# Fitting an antibody to the acidic face of a bacterial dodecin

A lone phenylalanine sat amid the glutamates of the site studied here, an oily ring on a largely acidic surface of strands and helix. The target was a bacterial dodecin domain-containing protein, and the binder was an antibody Fv. All structures and outcomes were computed rather than measured, with each change judged from its predicted interface.

Target sequence: MSIAKVIEILAEGETIEEAFENAVAEASQTVDSIQSVWMKDIQAKVEDEEIQFYRVTAKVTFAINKS

Starting antibody: VH: QITLKESGPTLVKPTQTLTLTCSFSGFSLSTSAGYVGWIRQPPGKALEWLALISRNDKEHHTTSLKTRLTISKDTSKNQVVLTMTNMDPVDTATYYCARSGTGQVPSFFVLAIWGQGTTVTVSS VL: ELVLTQPPSVSAAPGQKVTISCSGSSSSTDLDDVSWYQQLPGTAPKLLIYDNNKRPSGIPDRFSGSKSGTSATLGITGLQTGDEADYYCGTRDLKLKTLVFGGGTELTVL

In silico complex, binder last:
């Protein structure tokens, strides 16, 4: 049996995919057994009618082992 | 703990190429999000951002120096290298490397952790 | 190209409050998110504020920030002599995808 916890990670990227991957990479520095990542919010920073950057708020679900 | 340390020559002659190395520990650009960048500060003057590089080799450079700057990384050594060509006495400064895009501070244009800096003098 | 302007110096007595402004240049666009850095004499800069008003871990709440359109403000309350430093604002130029620093402000605690 495992217990799952959720942490919230902010990340940026020049594409949504990059921002999402950065959120997972950052979470993996501190937790193991990442099970899923859920995108809670996406924002875009726009200038001159062009999207320049994306910022995502990701919820990362990971398992912990009770010993 | 994340640390960064700059190394390279302290004296360079005009027209020569400067090569600086940022050696870091506590994170890896092969697995971590974020960027490592370079900033300089001439004696008694303001900070000037130079360049950033990510784990995916995405690069950004200050526009005024773009043709003189090259930034690269060696992930196996946990190092980022800045090369600046055609050095001039006005390039005399303390050069810093810094990390952005950490878990607390997600923006890669916010320099969360800085090295101690290395002073480079450009003189005949 | 974006230029950030700061007053060259500010001063106040211990225990007082001071604010440091950071104004964007002739650009017609609002500033992107602003960060603030403290540079104590002879040391490397340290991040004080990011995303306009957020403090990284270890920064006391007597440091605060705000942004309104084309300008930003760093506030410091309960001034201590250890707060004597140079303070820099920074933001990104979204179009050029570059980082821009202000000219810096020297804080003297009298």
């Amino acid at each position: 049996m495992s217990i799952a916890k959720v942490i919230e990670i902010l990340a940026e990227g020049e594409t949504i995919e990059e921002a999402f991957e950065n959120a997972v990479a950052e979470a993996s520095q501190t937790v193991d057994s990442i099970q899923s990542v859920w995108m809670k919010d996406i924002q875009a920073k726009v200038e001159d009618e062009e999207i320049q950057f994306y910022r995502v708020t990701a919820k990362v679900t990971f398992a912990i082992n009770k010993s | 703990q994340i640390t960064l340390k700059e190394s390279g020559p302290t004296l360079v002659k005009p027209t020569q190429t400067l090569t600086l190395t940022c050696s870091f520990s506590g994170f890896s650009l092969s697995t971590s999000a974020g960027y490592v960048g370079w900033i300089r500060q001439p004696p008694g003057k303001a900070l000037e951002w130079l360049a950033l590089i990510s784990r995916n080799d995405k690069e950004h450079h200050t526009t005024s120096l773009k043709t003189r700057l090259t930034i690269s990384k060696d992930t196996s050594k946990n190092q980022v290298v800045l090369t600046m060509t055609n050095m001039d006495p006005v390039d005399t400064a303390t050069y810093y490397c810094a990390r952005s895009g950490t878990g607390q501070v997600p923006s890669f244009f916010v320099l969360a952790i800085w090295g101690q800096g290395t002073t480079v003098t450009v003189s005949s | 190209e974006l230029v950030l302007t700061q007053p060259p110096s500010v001063s106040a007595a211990p225990g007082q409050k001071v604010t440091i402004s950071c104004s964007g240049s002739s650009s017609s666009t609002d500033l992107d998110d602003v960060s603030w850095y403290q540079q104590l004499p002879g040391t490397a800069p340290k991040l004080l504020i990011y995303d306009n008003n957020k403090r990284p871990s270890g920064i006391p709440d007597r440091f605060s920030g705000s942004k309104s359109g084309t300008s930003a403000t760093l506030g410091i309350t309960g001034l201590q002599t250890g707060d004597e430093a140079d303070y820099y604002c920074g933001t990104r130029d979204l179009k050029l995808k570059t980082l821009v620093f202000g000219g810096g402000t020297e804080l003297t605690v009298l």

Numbering runs sequentially along each chain, following no antibody scheme. Antibody residues are marked heavy-chain or light-chain, and unmarked residues, such as that phenylalanine, F53, belong to the target. Each variant was built on the running best, initially the starting antibody, and compared with it.

## The third loops around F53

Light-chain T29N with K97L seemed to diminish predicted affinity. Light-chain K97 had formed a salt bridge with E14 and rested against F53, whereas the uncharged leucine only grazed Q52 and F53. Heavy-chain K58 also lost its bridge to E18. Light-chain position 29 hardly reached E47 with either side chain, so losing the lysine was the likelier cause.

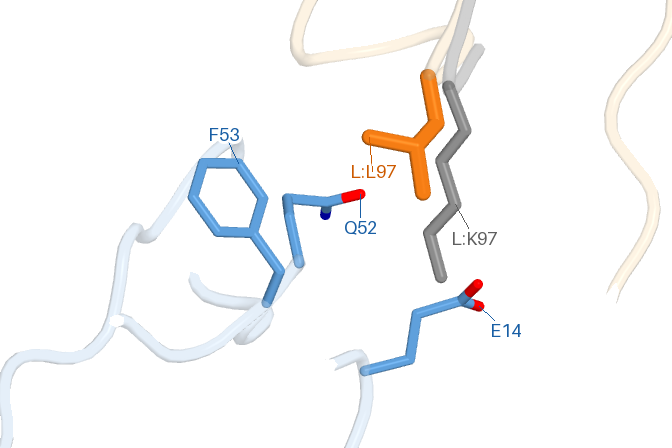
Light-chain K97L beside E14, Q52 and F53, with the old side chain gray, the new one orange and target residues blue. Only one of the repeated predictions is pictured each time, with dashes for its possible hydrogen bonds; the text goes by what most predictions agree on, which may be fewer bonds.

When it came to heavy-chain F108M with light-chain R92W, modelled binding got worse. Both original residues had leaned on F53, and both had met E12, the phenylalanine through packing and the arginine through a salt bridge. Tryptophan cannot supply that charge, but the variant could not be placed reliably, so its contacts offered no explanation.

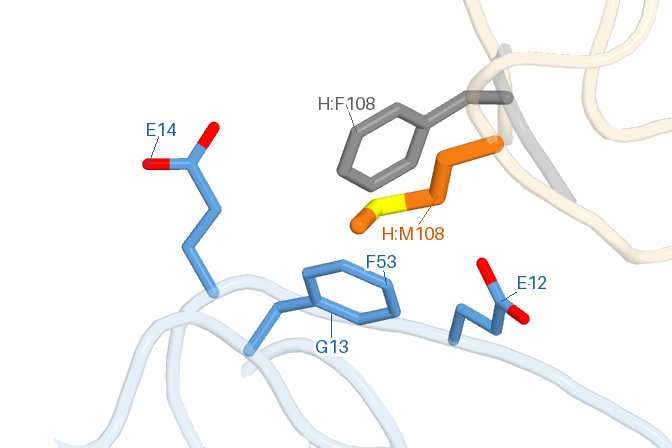
Heavy-chain F108M with target E12, G13, E14 and F53.

For heavy-chain G103M with light-chain K97H, the computed binding outlook was negative. Methionine lay against I9, E26 and T30 in place of the glycine's backbone hydrogen bond to E26. Histidine stayed on F53 and hydrogen-bonded to Q52, but gave up the salt bridge to E14. The added contacts apparently did not repay those surrendered at the glutamates.

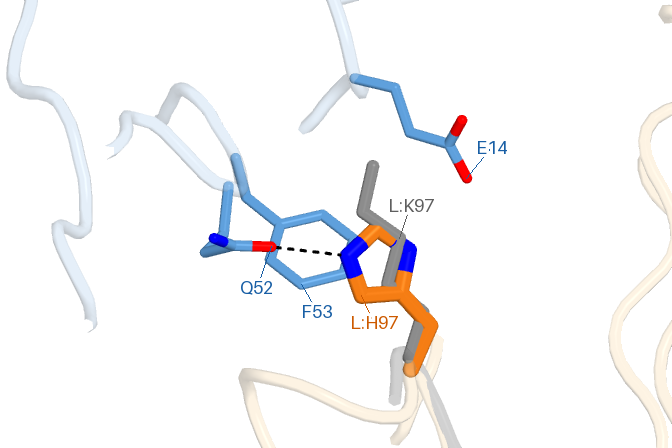
Light-chain K97H with target E14, Q52 and F53.

Heavy-chain F108V with light-chain L94F seemed to diminish predicted affinity sharply. Light-chain L94 had nestled among K45, E47, Q52 and F53, while heavy-chain F108 had covered E12 and F53. No dependable structure emerged for this variant. Shrinking one neighbour of F53 while enlarging another may have spoiled the fit around the ring.

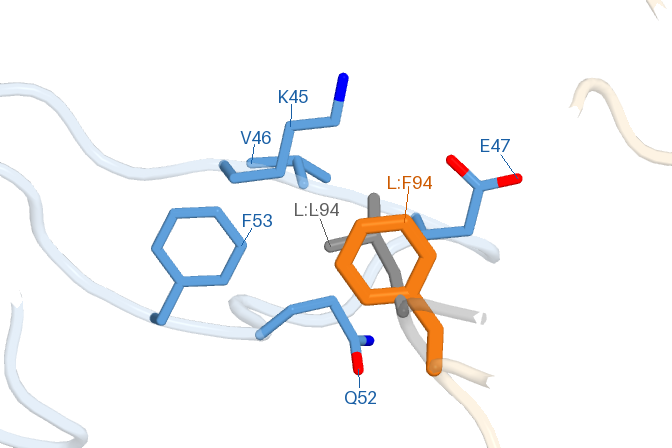
Light-chain L94F with target K45, V46, E47, Q52 and F53.

## The helix and the neighbouring strand

With heavy-chain S32Q and A33E plus light-chain R92E, modelled binding got much worse. The serine had hydrogen-bonded to Q29, the alanine had touched N22, and the arginine had paired with E12. The new arrangement was too uncertain to read, although repulsion was plausible, since the variant brought extra glutamates to an already acidic surface.

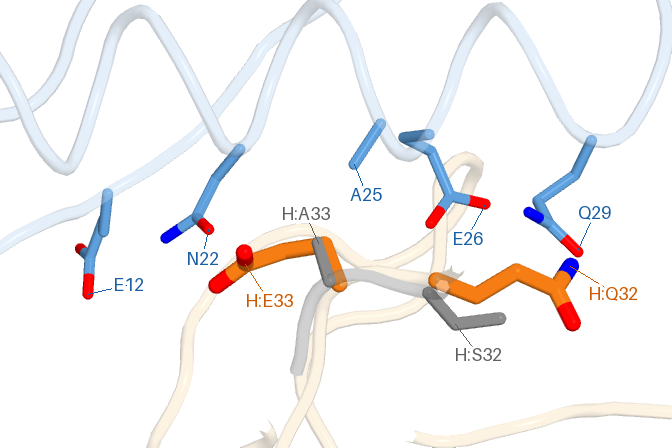
Heavy-chain A33E and S32Q, laid onto the earlier design's pose, with target N22, A25, E26 and Q29.

The computed binding outlook for heavy-chain S32G with F108L was positive. Leucine kept the phenylalanine's contacts with E12 and F53, reached G13, and added a backbone hydrogen bond to E12. Glycine gave up the serine's hydrogen bond to Q29 and merely brushed the helix. The smaller leucine may have let its loop settle against the strand, though neither substitution was tested alone. Both were carried forward in the new running best.

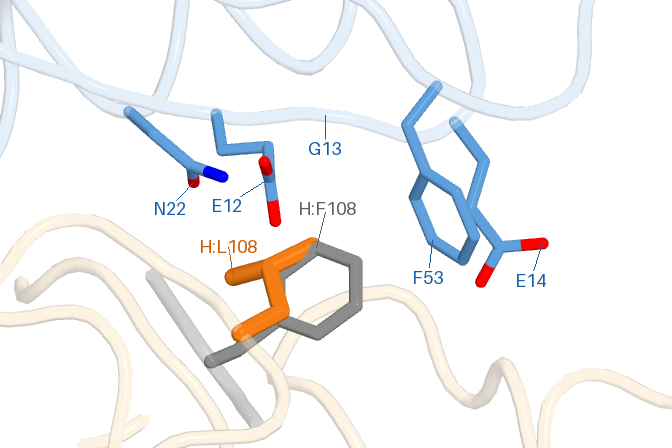
Heavy-chain F108L with target E12, G13, E14, N22 and F53.

## E14 and the charged rim

Heavy-chain Y35K with light-chain D51E seemed to lower predicted affinity. The tyrosine had hydrogen-bonded to E14, but lysine found no lasting partner despite its complementary charge. Glutamate preserved the aspartate's salt bridge to R55. Meanwhile, heavy-chain L108 slipped off G13 and F53, suggesting that part of the cost arose away from the substituted positions.

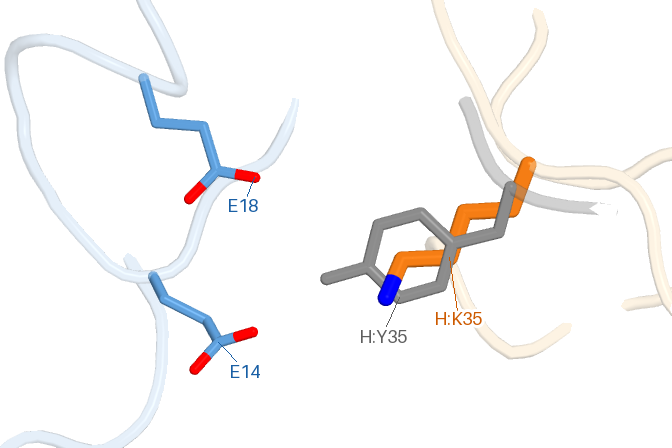
Heavy-chain Y35K with target E14 and E18.

As for heavy-chain G32Y with light-chain K97E, modelled binding got far worse. The tyrosine, like the glycine before it, scarcely met Q29. The glutamate still touched F53, but put a negative charge beside E14, where lysine had made a salt bridge. Turning attraction into repulsion probably hurt, and the bridge from heavy-chain R99 to E26 disappeared too.

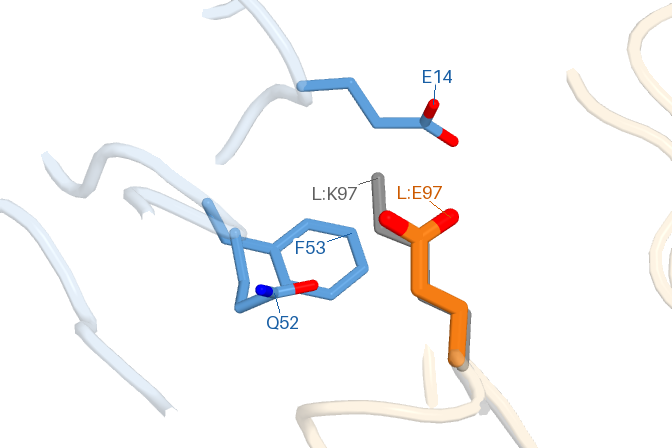
Light-chain K97E with target E14, Q52 and F53.

For heavy-chain Y35P with light-chain D33Q and L94Y, the computed binding outlook was strongly negative. The antibody sat differently on the target. Proline lost the hydrogen bond to E14, and glutamine exchanged a salt bridge with K45 for contact with L10. The new tyrosine lay on L10, A11 and E12, away from the leucine's niche beside F53. So broad a rearrangement could not be traced to one substitution.

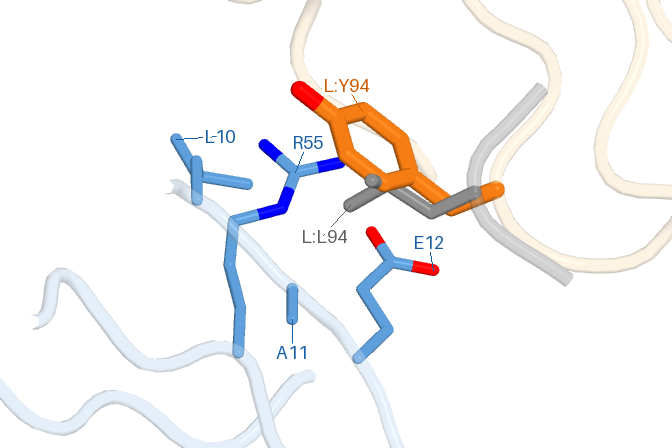
Light-chain L94Y, with the old binder laid onto the new pose, beside target L10, A11, E12 and R55.

## The heavy-chain third loop along the strand

Heavy-chain R55D with L108Y seemed to weaken predicted affinity. The arginine had formed a salt bridge with E21, whereas aspartate only skimmed N22. Tyrosine retained contact with E12 and F53 but lacked the leucine's backbone hydrogen bond to E12 and its contact with G13, much like the original phenylalanine. Either substitution could have been responsible.

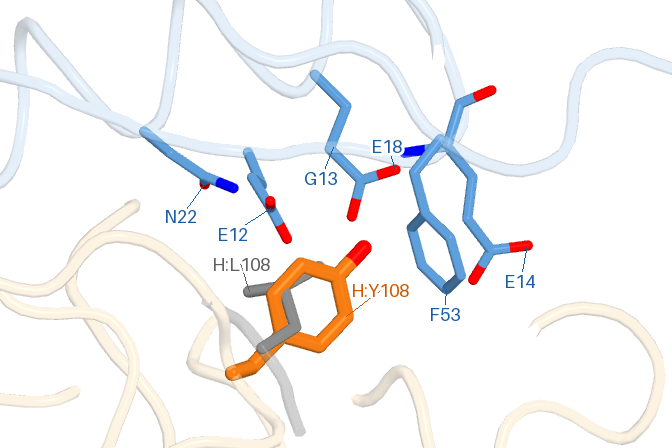
Heavy-chain L108Y with target E12, G13, E14, E18, N22 and F53.

When it came to heavy-chain G32E, G103V and L108H, modelled binding got worse. The glutamate placed a like charge near E26, where glycine had carried none. Valine kept the backbone hydrogen bond to E26 and added packing there and on I9. Histidine held only the leucine's packing against E12. Both repulsion and a looser hold on the strand may have contributed.

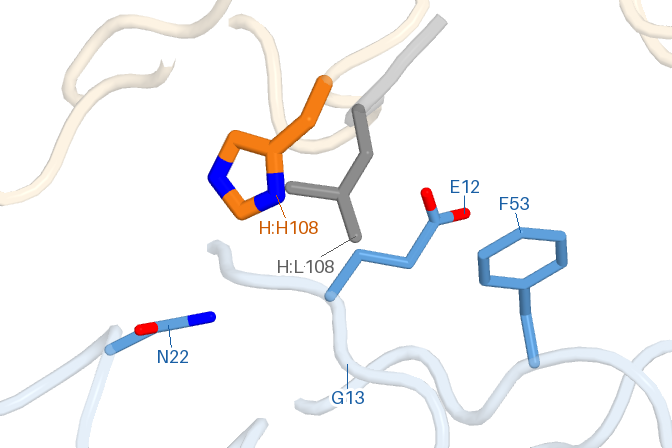
Heavy-chain L108H with target E12, G13, N22 and F53.

The computed binding outlook for heavy-chain Y35T, P106A and S107Y was strongly positive. Proline had rested on L10, A11 and R55. Alanine instead formed backbone-to-backbone hydrogen bonds with L10 and E12 while touching A11 and E26. The new tyrosine took over the proline's former contacts, replacing a serine that had hardly reached the target. Threonine lost the hydrogen bond to E14 and made no stable contact.

Proline has no backbone amide hydrogen to donate, so its removal plausibly freed the loop to pair with the target strand while the neighbouring ring supplied the packing. The credit could not be divided, and all three substitutions entered the running best.

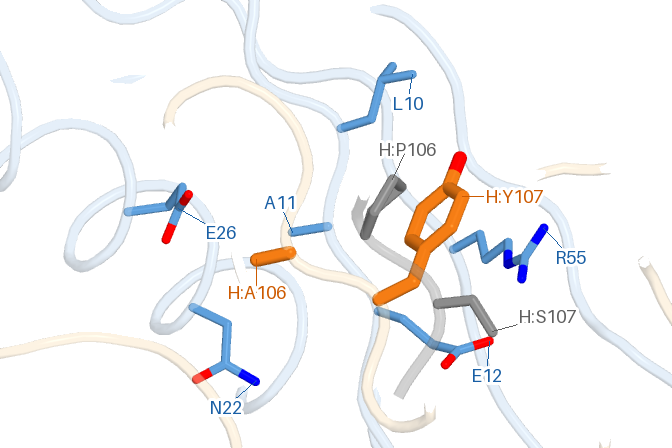
Heavy-chain P106A and S107Y with target L10, A11, E12, E26 and R55.

Heavy-chain L108R with light-chain D33E seemed to reduce predicted affinity. Arginine kept the backbone bond to E12 and gained salt bridges to E14 and E18, but abandoned G13 and F53. Heavy-chain H60 also lost its hydrogen bond to E14. The glutamate maintained the aspartate's bridges to K45 and R55. New charge pairs were apparently a poor exchange for the leucine's nonpolar fit.

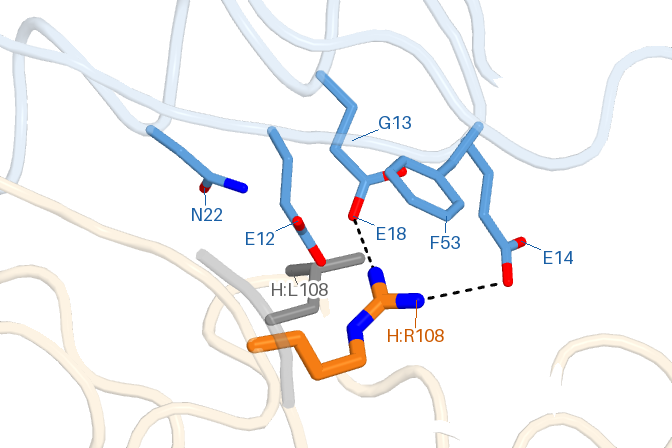
Heavy-chain L108R with target E12, G13, E14, E18 and F53.

With heavy-chain G101V and L108H plus light-chain R92Q, modelled binding got much worse. Valine met E26 more fully than glycine had. Histidine kept the backbone bond to E12 but left G13 and F53, while glutamine lost the arginine's salt bridge to E12 and scarcely reached F53. Loosening both chains around that ring may explain the size of the drop.

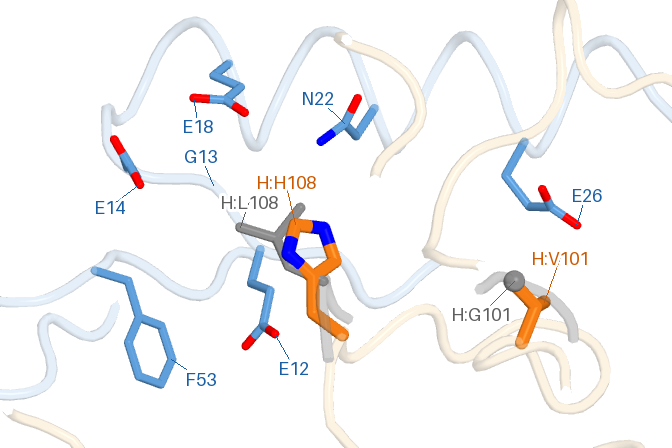
Heavy-chain L108H and G101V with target E12, G13, E26 and F53.

For heavy-chain L108Y with light-chain L94Y, the computed binding outlook was negative. The heavy-chain tyrosine hydrogen-bonded to E18 and N22, giving up G13, F53 and the backbone bond to E12. The light-chain tyrosine kept E47 and F53 but lost K45 and Q52. Compact, branched leucines appeared to suit these spaces better than long rings did.

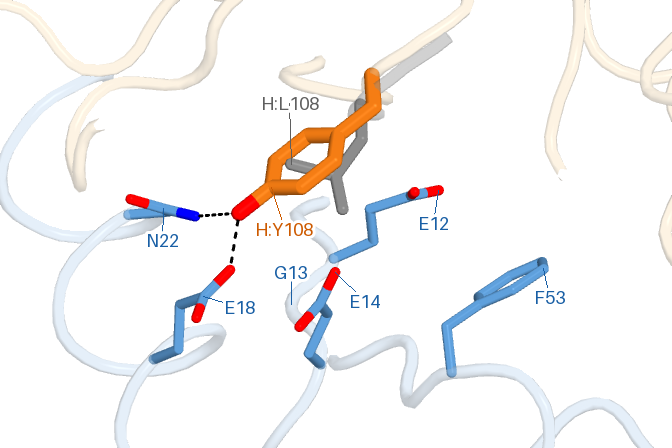
Heavy-chain L108Y with target E12, G13, E18, N22 and F53.

## The heavy-chain loops facing the helix

Heavy-chain A33Y with S54T seemed to enhance predicted affinity. Alanine had touched A25 and E26, and tyrosine extended that footprint to N22, as a broad ring can along a helix. Threonine only grazed E14, much as serine had grazed E18. Hydrogen bonds also appeared from the heavy-chain G26 backbone to Q29 and from heavy-chain N56 to N22. Better coverage of the helix was the likely benefit, and the pair joined the running best.

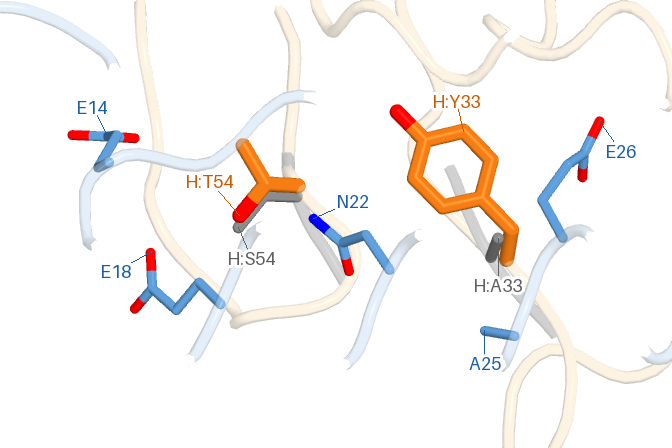
Heavy-chain A33Y and S54T with target E14, E18, N22, A25 and E26.

When it came to heavy-chain K58Y and F109N with light-chain R92V, modelled binding got far worse. The lysine had touched E14 and paired with E18, the phenylalanine had rested on F53, and the arginine had engaged E12 and F53. No trustworthy placement was found, so the cause could only be inferred from the simultaneous removal of positive charge and aromatic packing.

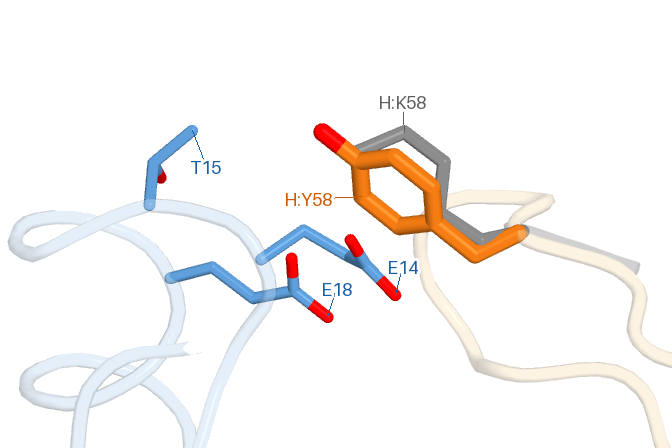
Heavy-chain K58Y with target E14, T15 and E18.

## The whole interface

The best design overall carried heavy-chain S32G, A33Y, Y35T, S54T, P106A, S107Y and F108L, with the light chain unchanged. Its interface was confidently modelled, and its predicted binding was far better than that of the starting antibody.

Final antibody: VH: QITLKESGPTLVKPTQTLTLTCSFSGFSLSTGYGTVGWIRQPPGKALEWLALITRNDKEHHTTSLKTRLTISKDTSKNQVVLTMTNMDPVDTATYYCARSGTGQVAYLFVLAIWGQGTTVTVSS VL: ELVLTQPPSVSAAPGQKVTISCSGSSSSTDLDDVSWYQQLPGTAPKLLIYDNNKRPSGIPDRFSGSKSGTSATLGITGLQTGDEADYYCGTRDLKLKTLVFGGGTELTVL

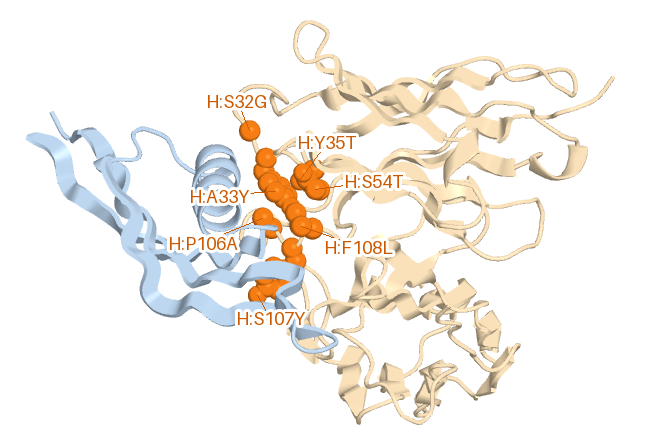
The final complex, with the target pale blue, the binder pale orange and side chains that differ from the start as orange spheres.

Because substitutions always came in groups, the preferences at single positions remained inferences. Along the strand from L10 to E12, the predictions favored a backbone free to hydrogen-bond, with alanine at heavy-chain 106 and a tyrosine for packing at heavy-chain 107. Around F53, they favored leucines at heavy-chain 108 and light-chain 94, together with heavy-chain F109. On the helix, they favored a broad ring at heavy-chain 33 beside a glycine at heavy-chain 32.

The predictions also favored keeping the established charge pairs: light-chain R92 with E12, light-chain K97 with E14, heavy-chain K58 with E18 and heavy-chain R55 with E21. Acidic light-chain residues remained opposite the target's K45 and R55. The changes to avoid were placing acids near the target's glutamates, swapping the leucines beside F53 for rings, and trading that nonpolar packing for extra polar contacts.